Designing a minibinder against a Streptomyces GGDEF domain

The target, from a GGDEF domain-containing protein of Streptomyces: MGDSHTHGLAVLFFALRDFKAINTRFGHDAGDGVLVEVARRLGEAVRDGDTVARYGGDEFVVLADGLDAAGAHTAAVWMQDRIHLPIPLGDQTVRMHAGVGIAWAQCGTAPADILRAARGFSS

The starting binder, 66 residues long: MYEELRKELVEESEKRQQERGDIFVHVVKRDGKLYFRMVMPDGTVKLEDENGNKISEEEAEKLFSQ

This is the structural model for those sequences.
């Protein structure tokens, strides 16, 4: 099985650590702001044609075409670093840490199974 | 092939958020610009560019189709 002409669709699954603490300390409006900002940063890090979607309360999926395994790992680390940059909340900032899992979407595989696999690989 | 699979993956993620009663957030990049489709728990859809300006349903269909 070669991938010299095409690459599969990479599914990068991000899970924020300790997001509930943001809601507890700063309220749900602030937590929603953090989620929107994380989505924005993931979007800034993707290439044209890629997709970012919220999967759970503190979970995001990035759908990226044209990456091999090394490229997907590099993108995942880059996106983790972007999420970790300080996020303004009023007159304070917070830093979020994200685990990331990577799976490859193949034709014929149920979407729920692909997402579950990528989620299972996230730390 | 990947456009249809991408659509299916987004739809599965959106379904999960609807079951949770949470805001669904969907971001795409076109020509270096970000576009946001957000679905509220009550089903209301907000369609905005990266500056918060509303975009039309016709424009959103082109931007968010996969």
């Amino acid at each position: 099985m070669g991938d010299s002409h095409t690459h599969g669709l990479a599914v990068l699954f991000f899970a924020l650590r300790d997001f509930k603490a943001i809601n507890t300390r700063f309220g749900h409006d602030a937590g929603d702001g953090v989620l929107v900002e994380v989505a924005r940063r993931l979007g800034e890090a993707v290439r044209d044609g890629d997709t970012v979607a919220r999967y759970g309360g503190d979970e995001f999926v990035v759908l990226a075409d044209g990456l091999d395994a090394a490229g997907a790992h590099t993108a995942a680390v880059w996106m983790q670093d972007r999420i970790h940059l300080p996020i303004p909340l009023g007159d304070q900032t917070v830093r979020m840490h994200a685990g990331v899992g990577i799976a490859w979407a193949q034709c014929g595989t149920a979407p729920a199974d692909i997402l579950r696999a990528a989620r299972g690989f996230s730390s | 092939m990947y456009e249809e699979l991408r659509k299916e993956l987004v739809e599965e993620s959106e379904k999960r958020q609807q079951e949770r009663g949470d805001i669904f957030v969907h971001v795409v990049k076109r020509d270096g610009k970000l576009y946001f489709r957000m679905v509220m728990p009550d089903g209301t859809v907000k369609l905005e560019d990266e500056n918060g300006n509303k975009i039309s349903e016709e424009e959103a269909e082109k931007l968010f189709s996969q």

The binder's first helix lies against a largely hydrophobic target patch that includes Leu9, Leu63, Pro111 and Leu115. Its first strand pairs with the target strand running from Gly49 to Arg54, and its second strand faces the target helix bearing Arg40 and Gly43. All structures and binding effects described here are computed, not measured. Each variant changes the binder and is compared with the best design so far, initially the starting sequence.

What impact does changing glutamate 12 to tryptophan and valine 27 to tyrosine have? Predicted binding strength falls sharply. Glu12 rested against target Pro111, Ala112 and Leu115, while Val27 touched target Ala39 and paired its backbone with Val52. The variant has no reliable modelled placement, so crowding by either large ring is only a guess.

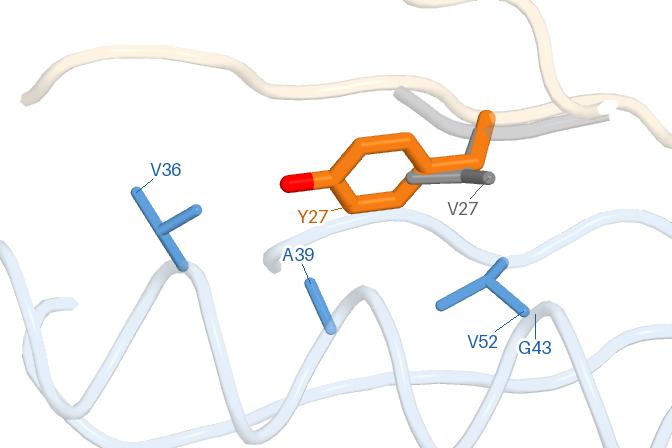
Valine 27 to tyrosine near target Val36, Ala39, Gly43 and Val52, with the old side chain gray, the new one orange and target residues blue. Only one of the repeated predictions is pictured each time, with dashes for its possible hydrogen bonds; a bond that most other predictions lack is treated as absent in the text.

Would you expect tyrosine 2 to phenylalanine, glutamate 12 to methionine and leucine 34 to glutamine to destabilise the complex? No, it is predicted to be stabilised, and all three changes carry forward. Phe2 stays against target Gly8 and Leu9 but gives up tyrosine's hydrogen bond to target His7. Met12 keeps glutamate's neighbours, a nonpolar patch that plausibly prefers an uncharged partner. Gln34 adds a hydrogen bond to the target's Arg40 backbone. No one change can yet claim the credit.

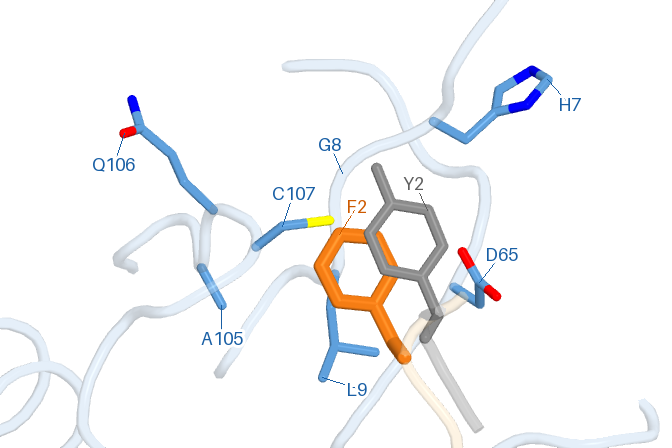
Tyrosine 2 to phenylalanine, beside target His7, Gly8, Leu9 and Asp65.

Suppose aspartate 22 becomes glutamate, glutamine 34 leucine and glycine 43 lysine. Is this a poorer binder? No, it is predicted to be about as good, and it is not kept. Glu22 retains the salt bridge to target Arg54 and reaches the Gly57 backbone, while Leu34 trades its hydrogen bond to target Arg40 for packing. Binder position 43 makes no lasting contact either way.

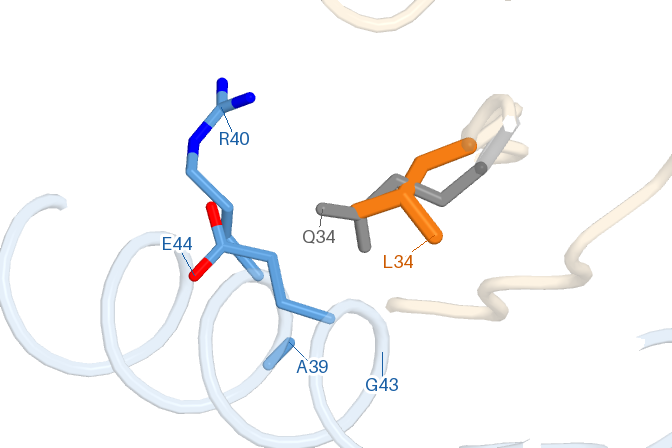
Glutamine 34 to leucine, beside target Arg40, Gly43 and Glu44.

Assume we change aspartate 22 to glutamate and valine 25 to isoleucine. Is binding predicted to drop? No, it is predicted to rise, and both changes stay. The salt bridge from position 22 and the backbone bond from position 25, both to target Arg54, survive. Where valine touched target Ala39, the longer isoleucine meets Leu35, Val36 and Arg54. Fuller hydrophobic packing is a plausible cause, though neither change is tried alone.

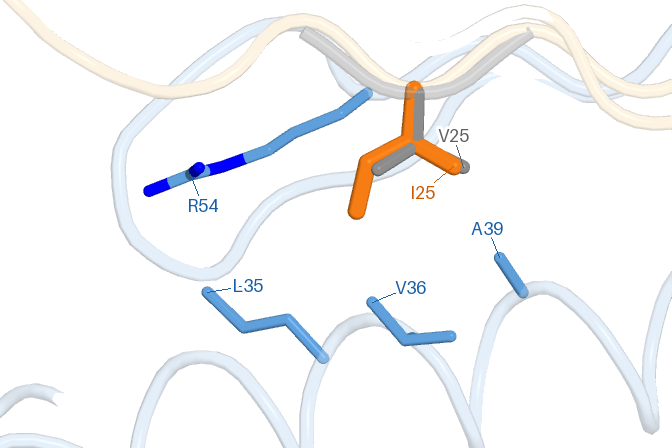
Valine 25 to isoleucine, among target Leu35, Val36, Ala39 and Arg54.

A quick check on leucine 9 to phenylalanine, isoleucine 25 to phenylalanine and lysine 29 to glutamate: gain, loss or wash? A large predicted loss. Both rings keep the existing contacts, and Phe25 also reaches target Phe60. Glu29, however, loses lysine's hydrogen bonds to the backbone of target Gly43, Glu44 and Val46, along with the strand pairing to Gly49. A carboxylate cannot donate bonds to backbone oxygens, which may explain the loss, although the rings could also strain the fit.

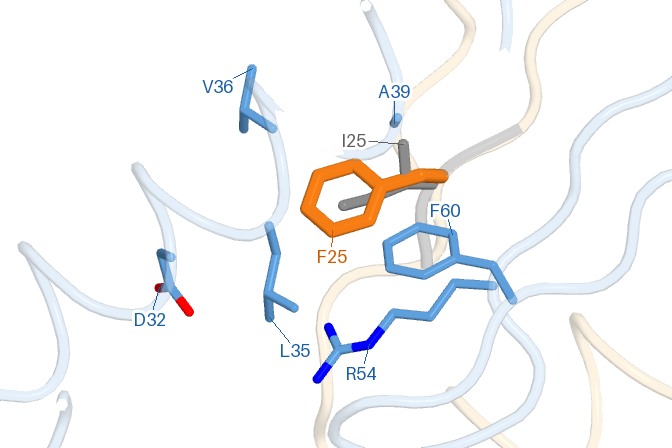
Isoleucine 25 to phenylalanine, near target Leu35, Val36, Arg54 and Phe60.

How do phenylalanine 2 to leucine and phenylalanine 36 to methionine affect binding strength? It is essentially unaffected in the prediction, so both phenylalanines remain. Leu2 still covers target Gly8 and Leu9, exchanging Gln106 for Cys107. Met36 keeps target Arg40 and adds Val36 and Ala39. Neither spot seems to require a ring.

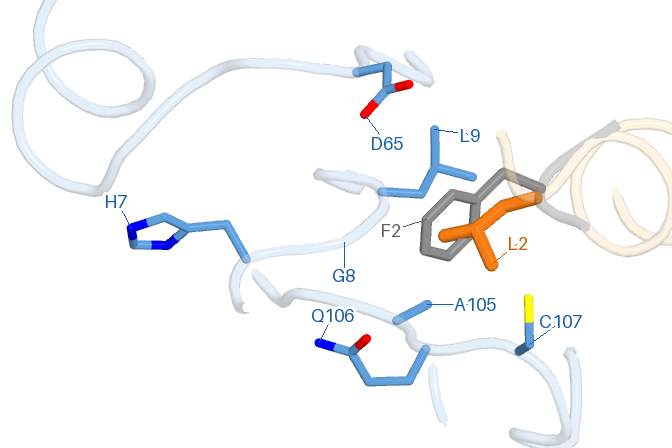
Phenylalanine 2 to leucine, near target Gly8, Leu9, Gln106 and Cys107.

Would arginine 6 to lysine with aspartate 31 to asparagine destabilise the complex? No, predicted stability stays about the same, and the pair is set aside. Lys6 still bonds to the target's Gly49 backbone, though it loses arginine's bonds to Thr51 and Leu63. Asn31 keeps its backbone bond to target Asp48 while removing a nearby like charge. The effects may be small, or they may cancel.

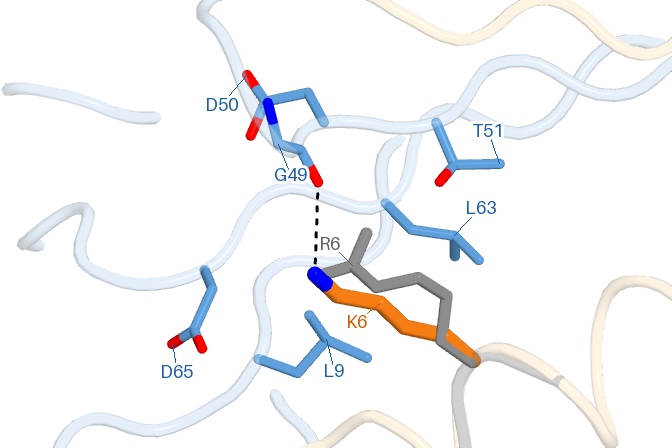
Arginine 6 to lysine, near target Gly49, Thr51 and Leu63.

Suppose arginine 20 becomes isoleucine and histidine 26 glutamine. Does that make a poorer binder? Yes, the prediction is poorer. Arg20 only grazed target Gly57, and isoleucine has no lasting contact. Position 26 merely brushes target Thr51 and Val52 in both forms. Such faint contacts do not explain the decline.

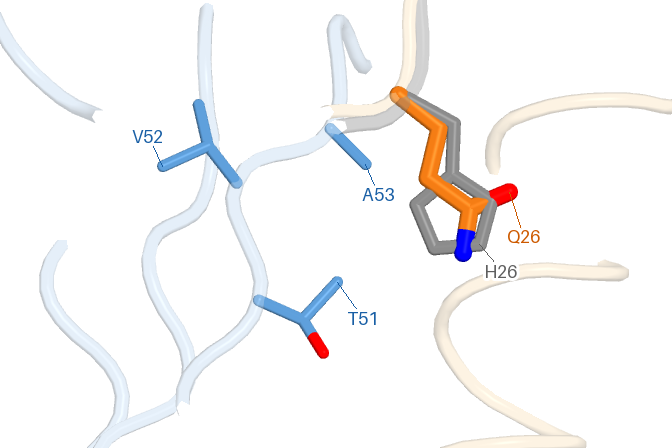
Histidine 26 to glutamine, beside target Thr51, Val52 and Ala53.

If we introduce arginine 6 to methionine and arginine 30 to leucine, is binding expected to drop? Yes, it is predicted to drop. Met6 lies against target Leu9 and Leu63 but makes none of arginine's hydrogen bonds to Gly49, Thr51 and Leu63. Position 30 hardly meets target Asp48 before or after. Since lysine was tolerated at position 6, a positively charged hydrogen bond donor probably matters there, though losing the charge at 30 may contribute.

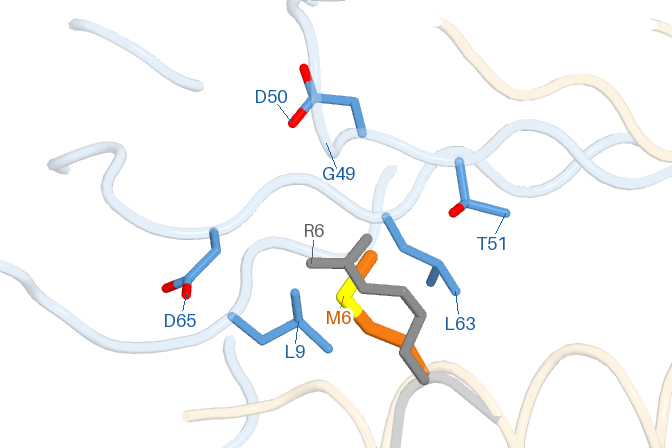
Arginine 6 to methionine, near target Leu9, Gly49, Thr51 and Leu63.

Is glutamine 34 to leucine, on its own, a gain, a loss or a wash? A predicted wash, so Gln34 stays. Leucine gives up the bond to the target's Arg40 backbone and lies against Gly43 and Glu44. That bond looks dispensable, which suggests that the earlier three-change gain owed more to position 2 or 12.

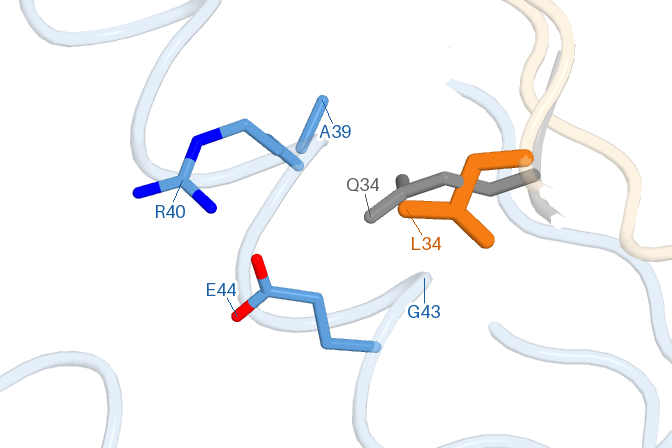
Glutamine 34 to leucine, facing target Ala39, Arg40, Gly43 and Glu44.

What is the impact of valine 10 to leucine, serine 13 to glutamine and isoleucine 25 to methionine? Predicted binding strength holds level, and nothing is adopted. Position 10 loses an already marginal contact. Gln13 leaves target Tyr55 and bonds to the Arg54 backbone. Met25 keeps isoleucine's partners and adds target Phe60, so this pocket appears to accept a longer, flexible hydrophobic chain.

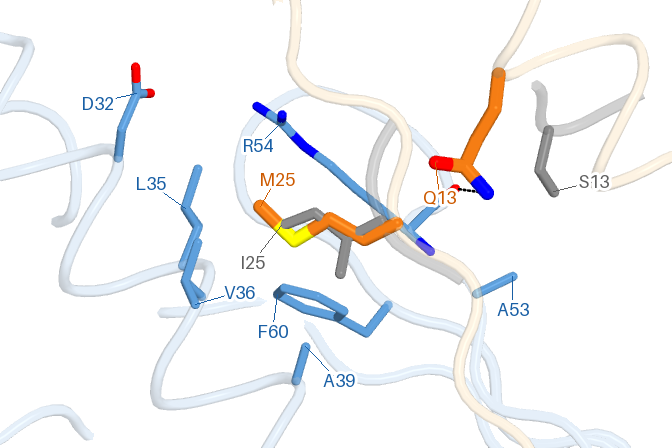
Isoleucine 25 to methionine and serine 13 to glutamine, with target Leu35, Val36, Arg54 and Phe60.

Would you expect phenylalanine 2 to methionine and isoleucine 25 to arginine to destabilise the complex? Yes, it is predicted to be greatly destabilised. Met2 shifts from target Gly8 and Gln106 toward Leu63. Arg25 loses both the packing against target Leu35 and Val36 and the backbone bond to Arg54. The likelier culprit is the positive charge, offered to a greasy pocket bordered by another arginine.

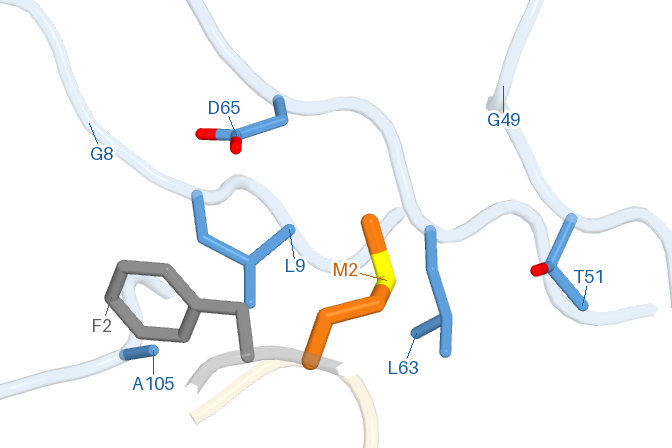
Phenylalanine 2 to methionine, near target Gly8, Leu9 and Leu63.

Suppose serine 13 becomes leucine, arginine 16 serine and lysine 29 arginine. Is the binder poorer for it? No, it is modelled as about equal, and the best design so far stands. Leu13 adds target Leu115 to its Tyr55 contact. Ser16 lets go of target Tyr55 but removes a like charge near Arg119. Arg29 keeps the bonds to target Gly43 and Gly49 and forms a salt bridge with Asp48, consistent with this loop favoring a positive partner.

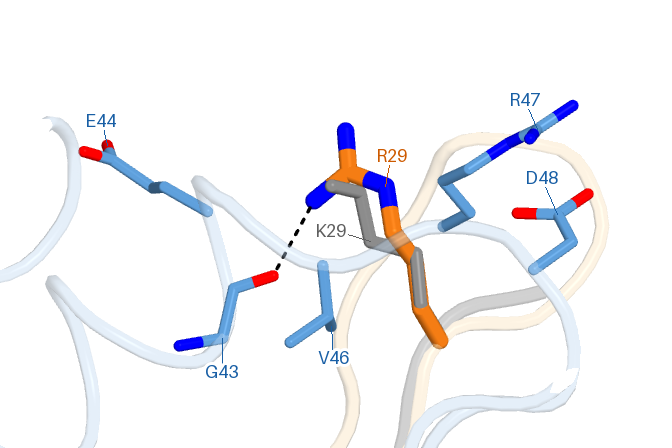
Lysine 29 to arginine, beside target Gly43, Val46, Arg47 and Asp48.

Assume leucine 9 becomes glutamine and glutamine 17 lysine. Is binding predicted to fall? Yes, it is. The binder's Leu9 sat among target Leu63, Pro111 and Leu115, whereas the polar glutamine moves to Ala53 and Val61. Lys17 loses glutamine's hold on target Arg54, Tyr55 and Gly56. Either lost set of contacts could be responsible.

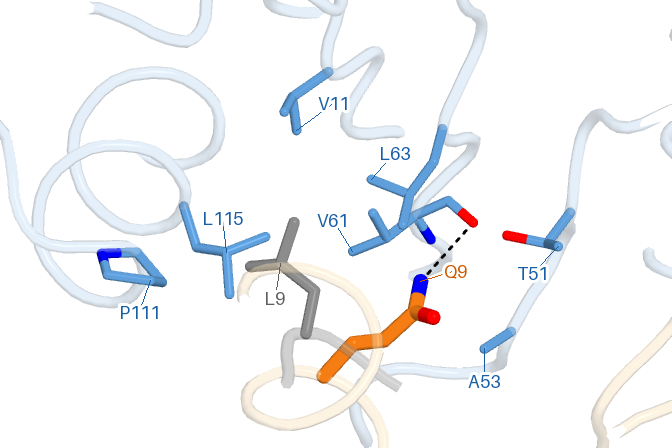
Leucine 9 to glutamine, among target Ala53, Val61, Leu63, Pro111 and Leu115.

How about serine 13 to aspartate with glutamine 17 to leucine: gain, loss or wash? A predicted loss. Asp13 still touches target Tyr55, and Leu17 keeps glutamine's neighbours but cannot bond to the target's Gly56 backbone. The cost may come from that missing bond or from tucking a charge against the tyrosine.

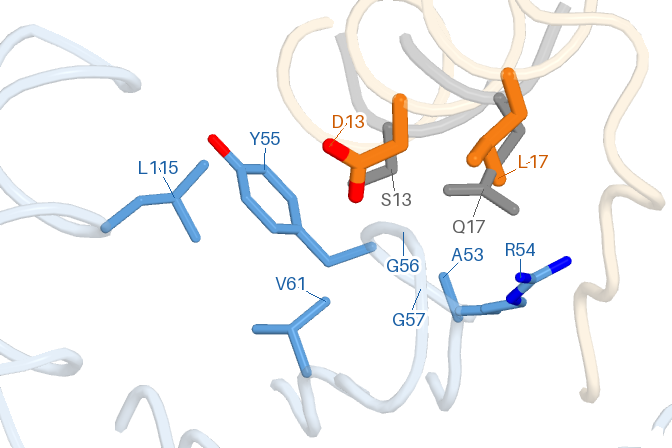
Glutamine 17 to leucine and serine 13 to aspartate, beside target Arg54, Tyr55 and Gly56.

What does glutamine 17 to asparagine do to binding strength? Predicted strength increases, and the change carries forward. Glutamine lay along target Arg54, Tyr55 and Gly56, bonding to the Gly56 backbone. Asparagine, one carbon shorter, bonds to the Arg54 backbone instead. This change is made alone, so it earns the credit, perhaps because a shorter amide fits the gap more comfortably despite touching less.

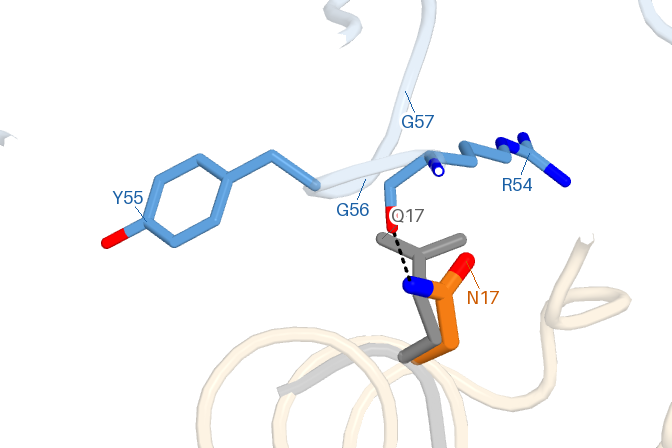
Glutamine 17 to asparagine, beside target Arg54, Tyr55 and Gly56.

Would phenylalanine 2 to isoleucine and asparagine 17 to glutamine destabilise the complex? Yes, the prediction is a less stable complex. Ile2 retains target Leu9 but loses Gly8 and Gln106. Gln17 rests against target Arg54 and Gly56 without asparagine's hydrogen bond. Undoing the previous gain could account for this, though isoleucine may add to it.

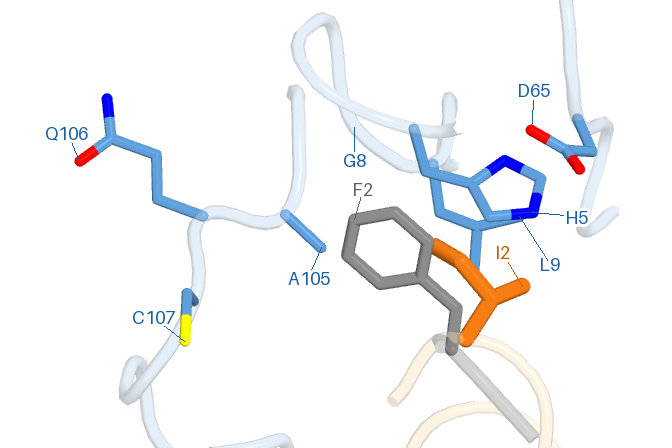
Phenylalanine 2 to isoleucine, near target Gly8, Leu9 and Gln106.

Suppose asparagine 17 becomes histidine, isoleucine 23 leucine and valine 28 alanine. Would this be a poorer binder? Yes, a far poorer one in the prediction. Leu23 preserves the contacts with target Asp32 and Arg54, and position 28 still only skims target Asp50. His17 has no steady partner, and the binder's Leu9 slips off target Pro111 and Ile114. The bulkier residue at 17 may be displacing the helix, but it is not tested alone.

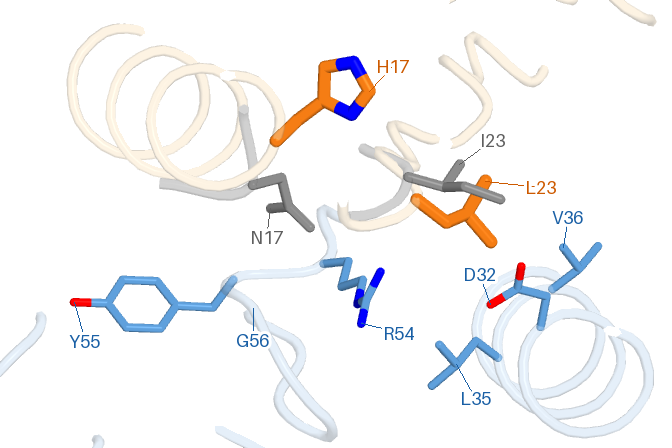
Isoleucine 23 to leucine and asparagine 17 to histidine, with target Asp32, Arg54, Tyr55 and Gly56.

Assume asparagine 17 becomes arginine and phenylalanine 36 tyrosine. Is binding predicted to drop? Yes, and steeply. Tyr36 rests on target Arg40 as phenylalanine did. Arg17 loses the bond to target Arg54, and the binder's Leu9 again leaves target Pro111 and Ile114. As with lysine and histidine, a large side chain at 17 finds no foothold, and its charge may also be unwelcome near target Arg54.

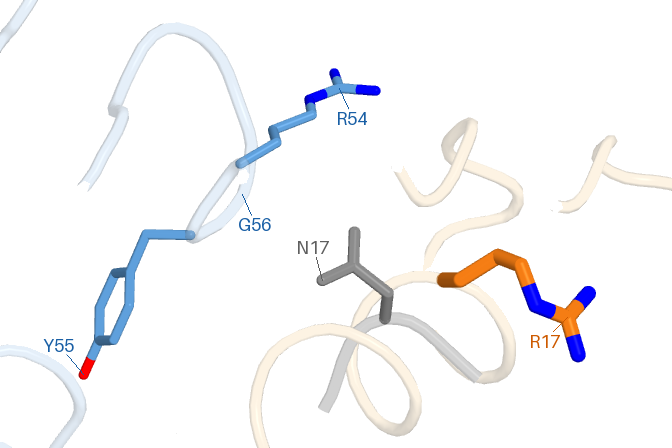
Asparagine 17 to arginine, beside target Arg54, Tyr55 and Gly56.

The best design overall carries Phe2, Met12, Asn17, Glu22, Ile25 and Gln34. It is predicted to bind far better than the starting design, with a confidently modelled interface.

Its sequence: MFEELRKELVEMSEKRNQERGEIFIHVVKRDGKQYFRMVMPDGTVKLEDENGNKISEEEAEKLFSQ

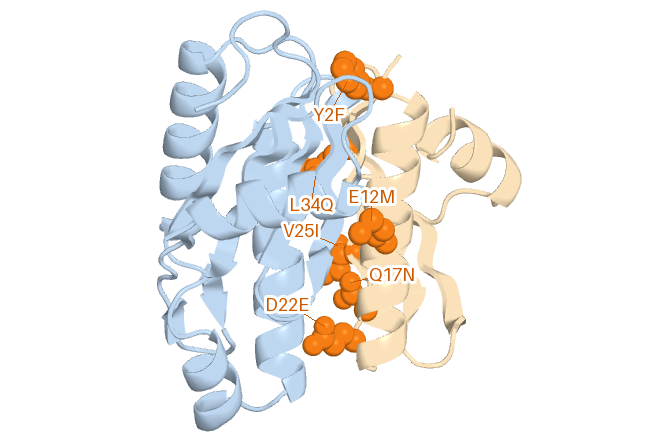
The final complex, with the target pale blue, the binder pale orange and the side chains that differ from the start as orange spheres.

What does this target want? The predictions favor a binder strand paired with target Gly49 to Arg54, with a medium-sized hydrophobic residue at 25 against target Leu35 and Val36, and an acid at 22 facing target Arg54. On the helix, they favor nonpolar residues such as Phe2, Leu9 and Met12 over the target's hydrophobic patch, and a short neutral amide at 17, the most clearly established preference. Positions 6 and 29 do well with arginine or lysine, which donate hydrogen bonds to the target's backbone, while 34 and 36 allow some latitude.

The predictions discourage large or basic residues at 17, arginine at 25, an acid at 29, a polar residue at 9, a nonpolar one at 6, and bulky rings at 12 and 27 together. Each of these warnings comes from variants with several changes, so treat them as likely causes and not proven ones.